Substitutions in a helical minibinder against sigma-24

A tyrosine marks one end of the site on bacterial RNA polymerase subunit sigma-24, and from it a long strip of leucines, isoleucines and valines runs along the target's helices, edged by polar side chains. A 71-residue minibinder lays two helices along this strip. All structures here are computational predictions, and every outcome is calculated from the predicted interface, not measured.

Target sequence: MDKEQLSELKYLKSEIEILKKQIEDITYTITTDSVKGSTPYFPYIESNFLITGVDYQGYDNKLNRLQGKLNRRVEELIDLVEETNDYINNIGDSLVRQIFTLRYINGLEWKQVAASIGGNNTADSVRMIHNRFLGNS

Starting binder: DDDDDKKKKKIRRMFRRLQRLQRRLQRLQRKIRKLIKNGKPGSKELRKYFKKAPKVLKEAIEVLEEILAII

In silico complex, binder last:
């Protein structure tokens, strides 16, 4: 499980870095053209400046492609977070599952976890059950 | 252990911000598409949206990077 998550994390970080660079490139192009006042927007060519028509369709196509990449990266990140939640939901013992949900999904402290479960549970008892399930206490 | 609780709350806030940025970007792209269909060279509105859309994309990517740094 950790090996697969590590691979997904590395892939996602790499793809986000690539996307960030592509957005920086398009932002620079737009800013340069805006200095021309009321003239139509167009790509800027520095060595020999020519009056050209604005390629609005080409610009819109690039923005749509970058948005598509963003949406895919968001979906991949949501899936990574949901895989963590699926681990907790597949815990067979109901008490252990409640402890993990309250602790990691709801973000409660150990004494709050114990209070939410009730019965004779204490902060120490729920922590001990949690540690025993993980195999280190 | 308190760090895990703060981490999950922060991640939830960051996903909510990311969803708002995605919706804002979709609205900008629809406005750009409409202006392109009716396109007039030199439109002030088209230039405004062309400036905004990459900034929204950049903000969304920064939120994604922050979520990744936490997980």
């Amino acid at each position: 499980m950790d090996k697969e998550q590590l691979s997904e994390l590395k892939y996602l970080k790499s793809e986000i870095e690539i996307l960030k660079k592509q957005i920086e490139d398009i932002t620079y192009t737009i800013t340069t053209d805006s200095v021309k006042g009321s003239t139509p927007y167009f790509p800027y060519i520095e060595s020999n400046f020519l009056i050209t028509g604005v390629d609005y369709q080409g610009y819109d196509n690039k923005l749509n492609r970058l948005q598509g990449k963003l949406n895919r990266r968001v979906e991949e990140l949501i899936d990574l977070v949901e895989e963590t939640n699926d681990y907790i939901n597949n815990i067979g013992d109901s008490l252990v599952r409640q402890i993990f949900t309250l602790r990691y999904i709801n973000g409660l402290e150990w004494k709050q976890v114990a209070a939410s479960i009730g019965g004779n549970n204490t902060a120490d008892s729920v922590r001990m059950i949690h540690n025993r399930f993980l195999g280190n206490s | 252990d308190d760090d895990d609780d703060k981490k999950k709350k922060k991640i939830r806030r960051m996903f909510r911000r990311l969803q708002r940025l995605q919706r804002r970007l979709q609205r900008l792209q629809r406005k750009i598409r409409k202006l392109i269909k009716n396109g007039k060279p030199g439109s002030k509105e088209l230039r405004k949206y062309f400036k905004k859309a990459p900034k929204v994309l950049k903000e969304a990517i920064e939120v994604l990077e922050e979520i990744l740094a936490i997980i």

Each round alters the reference, meaning the best binder so far, and is compared with it.

1. K51->R leaves the modelled interaction about the same. On the binder's second helix, lysine only grazes target I30 and S34, and arginine offers the same charge and the same marginal contact. The starting design remains the reference.

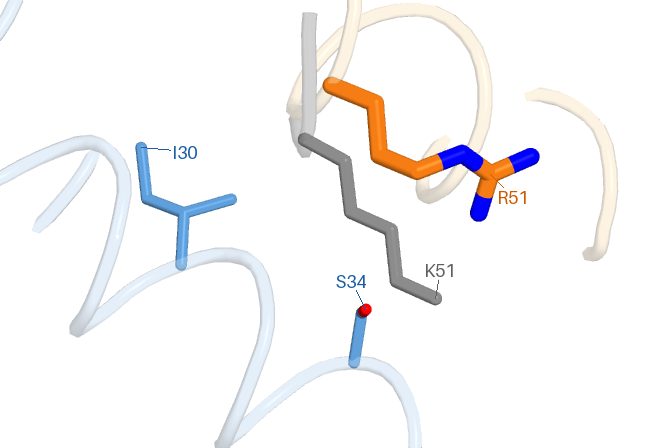
K51->R near target I30 and S34, with the old side chain gray, the new one orange and target residues blue. Throughout, dashed lines are the polar contacts of just the one model drawn; the text goes by what most predictions agree on, which may be fewer bonds.

2. D5->M makes no appreciable difference to the modelled interaction and is not kept. This position, early in the first helix, has no consistent target contact with either side chain, so the added hydrophobic surface apparently has nothing to cover.

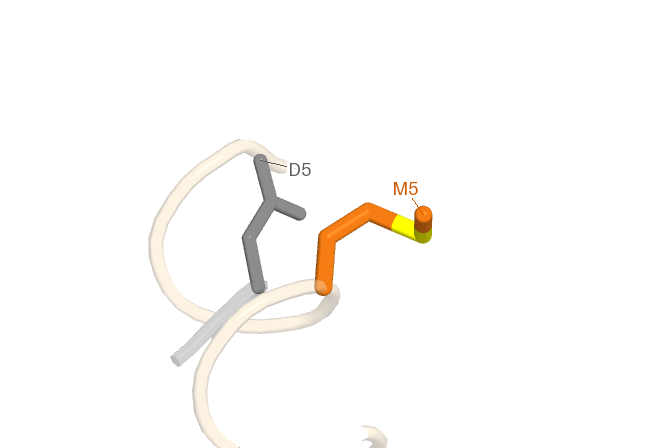
D5->M, with the old binder superposed on the new pose and no target residue near enough to draw.

3. With Q29->N, the modelled interaction holds level and the reference stays. Glutamine, on the first helix, hydrogen-bonds to target N64, Q67 and the backbone of L63, and rests against Q67. The shorter asparagine keeps only the bonds to N64 and Q67, which suggests that the backbone bond brings little net benefit.

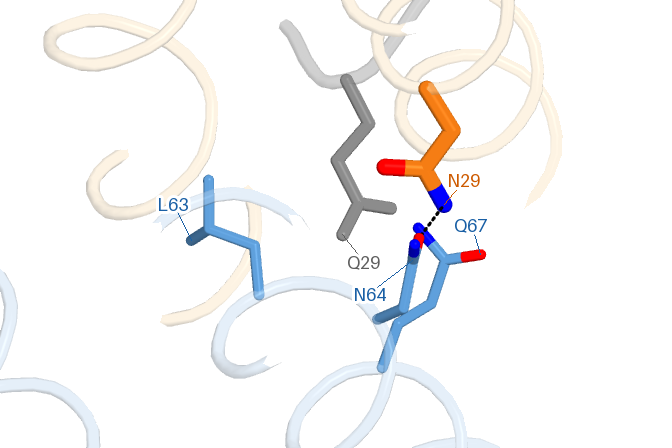
Q29->N beside target L63, N64 and Q67.

4. D5->W has essentially no effect on the modelled interaction and is set aside. Even a large indole ring finds no lasting contact, so this position seems to lie outside the interface.

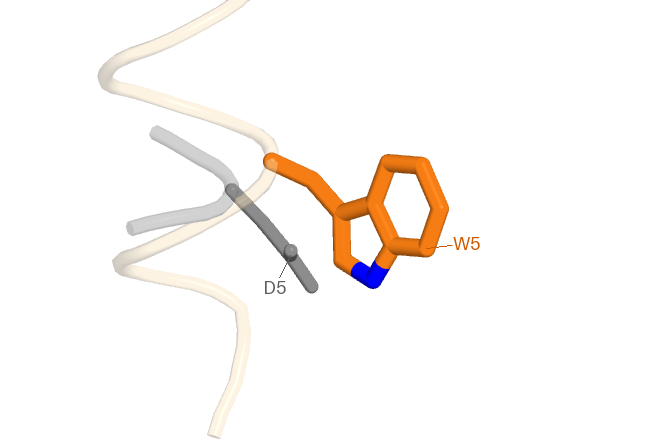
D5->W, with the old binder overlaid on the new pose and no target residue within drawing range.

5. Q29->L makes the modelled interaction much stronger and gives a new reference. Leucine surrenders all of glutamine's side-chain hydrogen bonds and lies against target L63, N64 and Q67, while binder P54 also comes against target L63. Exposed hydrogen bonds compete with water, and covering L63 and the carbon portions of its polar neighbours is probably worth more.

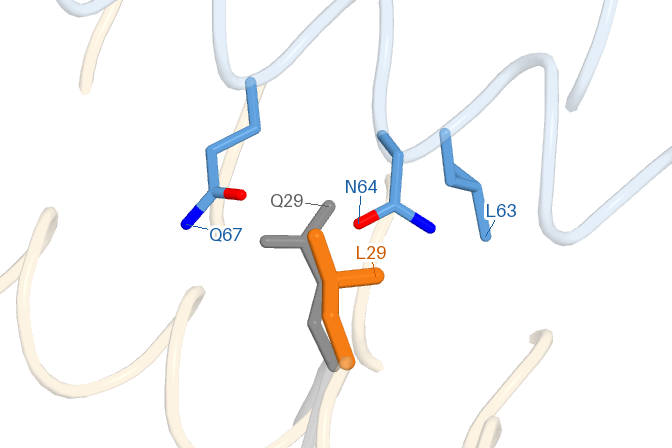
Q29->L with target L63, N64 and Q67.

6. The modelled interaction gets much weaker with L29->V, so leucine stays. The variant cannot be placed reliably on the target, leaving no contacts to compare. Valine is hydrophobic but shorter, branched close to the backbone and less suited to a helix, so it may fail to reach the patch around target L63.

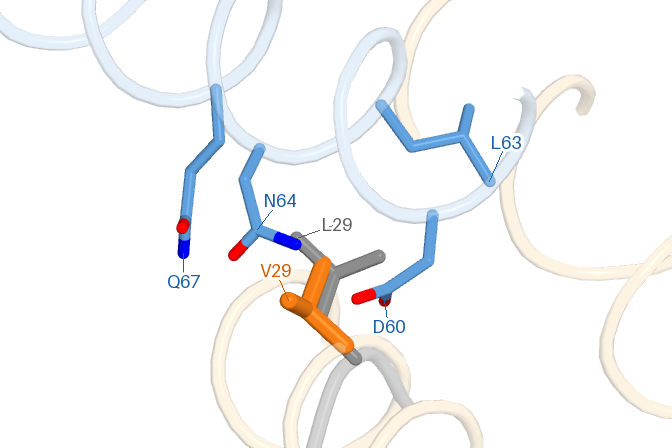
L29->V, superposed on the earlier design's pose, near target D60, L63, N64 and Q67.

7. L29->S also weakens the modelled interaction sharply and is dropped. Serine hydrogen-bonds to target N64 but loses leucine's packing against L63, N64 and Q67. Taken with glutamine, asparagine and valine, this suggests that the position needs both nonpolar character and sufficient reach.

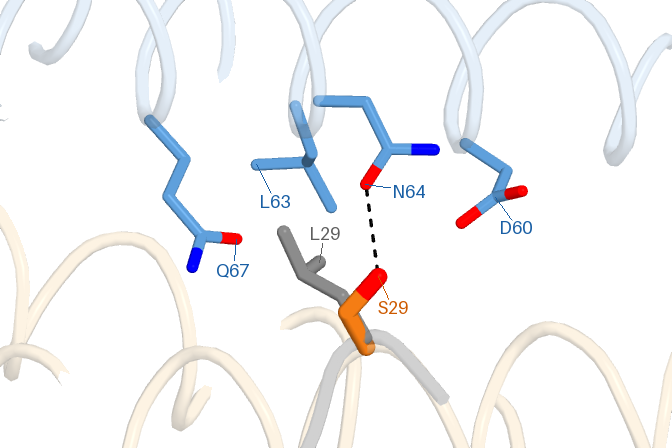
L29->S among target D60, L63, N64 and Q67.

8. Q26->D/S43->G strengthens the modelled interaction, and both substitutions enter the reference. On the first helix, aspartate accepts a hydrogen bond from target Q67, which glutamine only brushed. Binder position 43, in the loop between the helices, has no stable target contact before or after, though glycine could ease the turn. This round cannot separate their contributions.

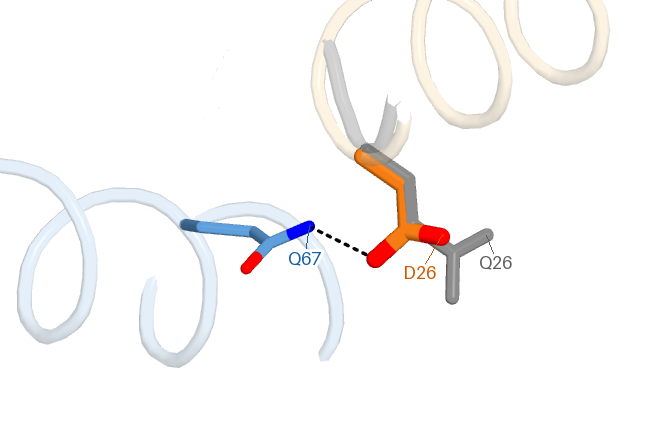
Q26->D and target Q67, with the old binder superposed on the new pose.

9. After L18->Q/G42->V, the modelled interaction is about as strong as before, and neither is kept. Leucine on the first helix sits against target V74, whereas glutamine only skims L70 and N71. In the loop, valine loses glycine's faint contact with target Y56. The binder also adopts a different pose, and the local contacts do not explain why these losses cost so little.

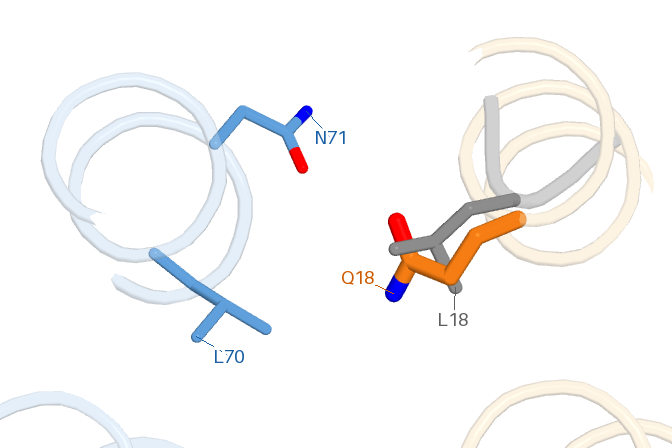
L18->Q near target L70 and N71, with the old binder overlaid on the new pose.

10. K7->I/P54->H leaves the modelled interaction far weaker and is discarded. Binder position 7 grazes target N106 either way. On the second helix, proline lightly touches target I23, T27, I30 and L63, while histidine presses against I26, I30 and L63. The pose shifts, and binder F15 and I71 lose their packing with target V81 and L9, respectively. The larger ring may lever the binder out of place, although it is not tested alone.

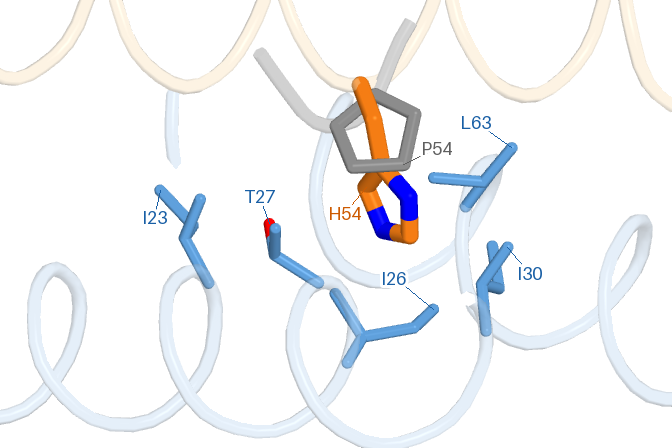
P54->H among target I23, I26, T27, I30 and L63.

11. The modelled interaction is essentially unchanged by G42->T/F50->M, and the reference stands. Phenylalanine on the second helix contacts target I30, Y56, Y59 and L63, and methionine retains just the tyrosines. In the loop, threonine makes no steady contact and binder P41 comes away from target Y56. A flexible hydrophobic chain against the tyrosines may be sufficient here.

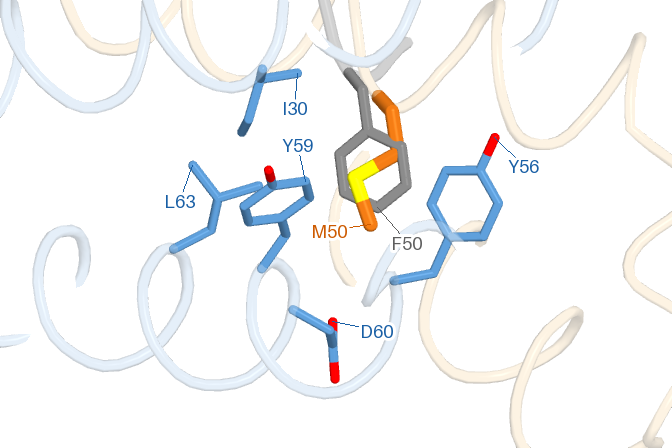
F50->M with target I30, Y56, Y59, D60 and L63.

12. I71->M weakens the modelled interaction, so isoleucine is retained. This C-terminal residue bridges target L9 and V81, while methionine keeps V81 and exchanges L9 for L77. Losing that bridge, or having to order a more flexible side chain, could account for the cost.

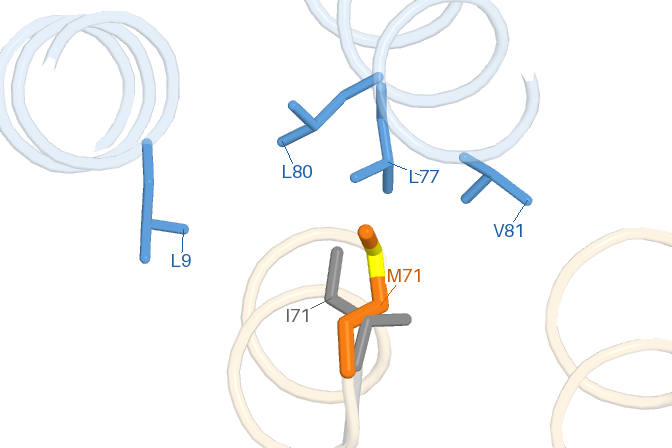
I71->M near target L9, L77, L80 and V81.

13. With I61->F/L68->M, the modelled interaction becomes much weaker, and the pair is rejected. Both sit on the second helix. Phenylalanine keeps isoleucine's contacts with target I16, L19, K20 and I23 and adds L70, while methionine keeps target K13 and I16 and adds L12 and L77. Binder I71, however, loses target L9. The extra contacts may reflect crowding of an already filled surface, but neither substitution can be blamed individually.

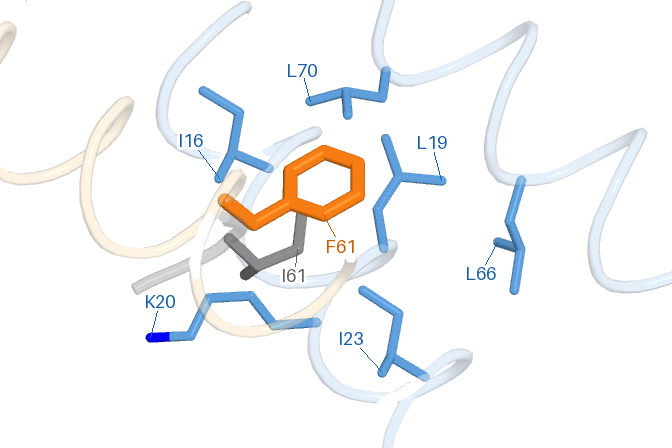
I61->F among target I16, L19, K20, I23, L66 and L70.

14. L64->M gives a stronger modelled interaction and is carried forward. Leucine on the second helix touches target I16 and V74, and methionine holds both while extending to R73 and L77. Its longer, unbranched chain probably fits space that leucine cannot reach, perhaps along the aliphatic stem of the arginine.

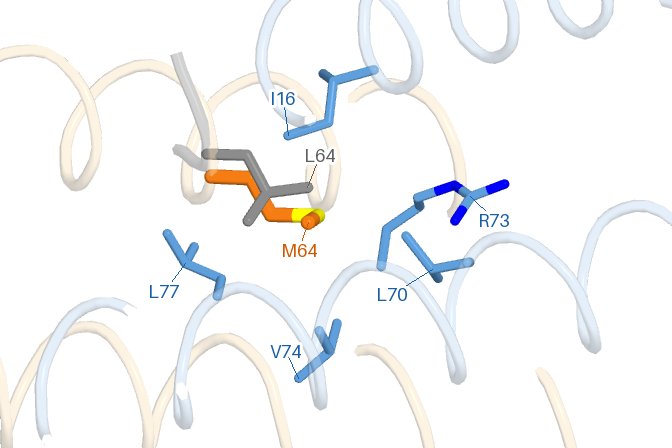
L64->M with target I16, L70, R73, V74 and L77.

15. I32->D/L68->Q greatly weakens the modelled interaction and is not adopted. In the reference, binder I32 rests on target D60, and binder L68 on target K13 and L77. The variant has no trustworthy pose, so any explanation is tentative. Aspartate would put a negative charge beside D60 and glutamine a polar amide against L77, and either or both could be responsible.

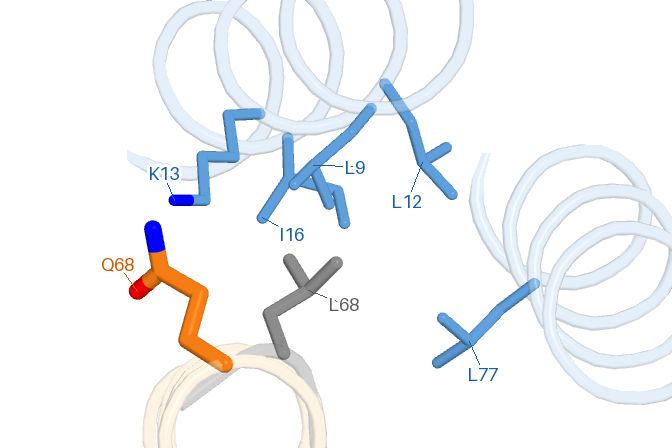
L68->Q, superposed on the earlier design's pose, near target L9, L12, K13, I16 and L77.

16. K51->M produces no real change in the modelled interaction, and lysine stays. Lysine brushes target S34, and methionine only skims I30, T31 and S34. As with arginine earlier, the side chain seems too peripheral for its chemistry to matter much.

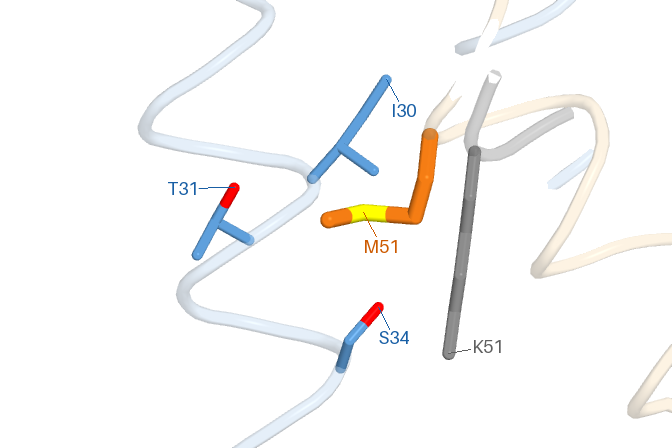
K51->M beside target I30, T31 and S34.

17. D26->Q leaves the modelled interaction roughly where it is, so the reference keeps aspartate. Restoring glutamine replaces the hydrogen bond to target Q67 with a glancing contact, which makes that bond look dispensable in this background. The gain in round 8 may therefore owe something to binder G43, though that substitution is never made alone.

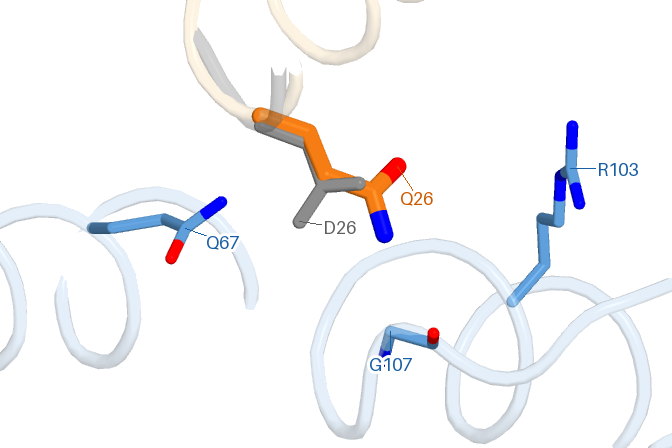
D26->Q with target Q67, R103 and G107, the old binder overlaid on the new pose.

The best design overall comes from round 14 and carries Q26->D/Q29->L/S43->G/L64->M. Its modelled interaction is much stronger than that of the starting binder, and its interface is predicted with confidence.

Final binder: DDDDDKKKKKIRRMFRRLQRLQRRLDRLLRKIRKLIKNGKPGGKELRKYFKKAPKVLKEAIEVMEEILAII

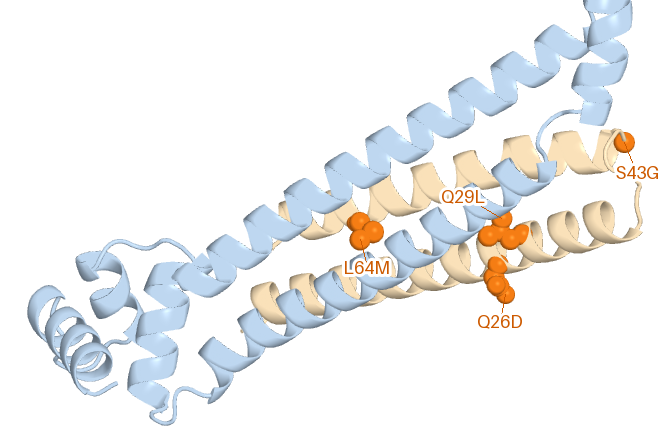
The whole final complex, with the target pale blue, the binder pale orange and side chains that differ from the start as orange spheres.

Against this target, the predictions favor a long hydrophobic face with side chains matched to the available space. The clearest preferences are leucine at binder position 29, against target L63, N64 and Q67, and methionine at 64, spanning target I16, R73, V74 and L77. Isoleucine does better than methionine at 71, near target V81. Binder F50 covers target Y56 and Y59, where methionine also appears acceptable. Binder F15, I36, L46 and L57 add packing, Q22 hydrogen-bonds to target N71 and binder E65 forms a salt bridge with target K20, although none of these is varied.

The predictions disfavor short or polar side chains at binder position 29. On the less certain evidence of paired substitutions, they also favor keeping P54 and I61 over bulkier rings, and keeping I32 and L68 nonpolar. Binder positions 5 and 51 are indifferent to the substitutions tried, and hydrogen bonds from 26 and 29 seem to count for less than well-fitted nonpolar packing.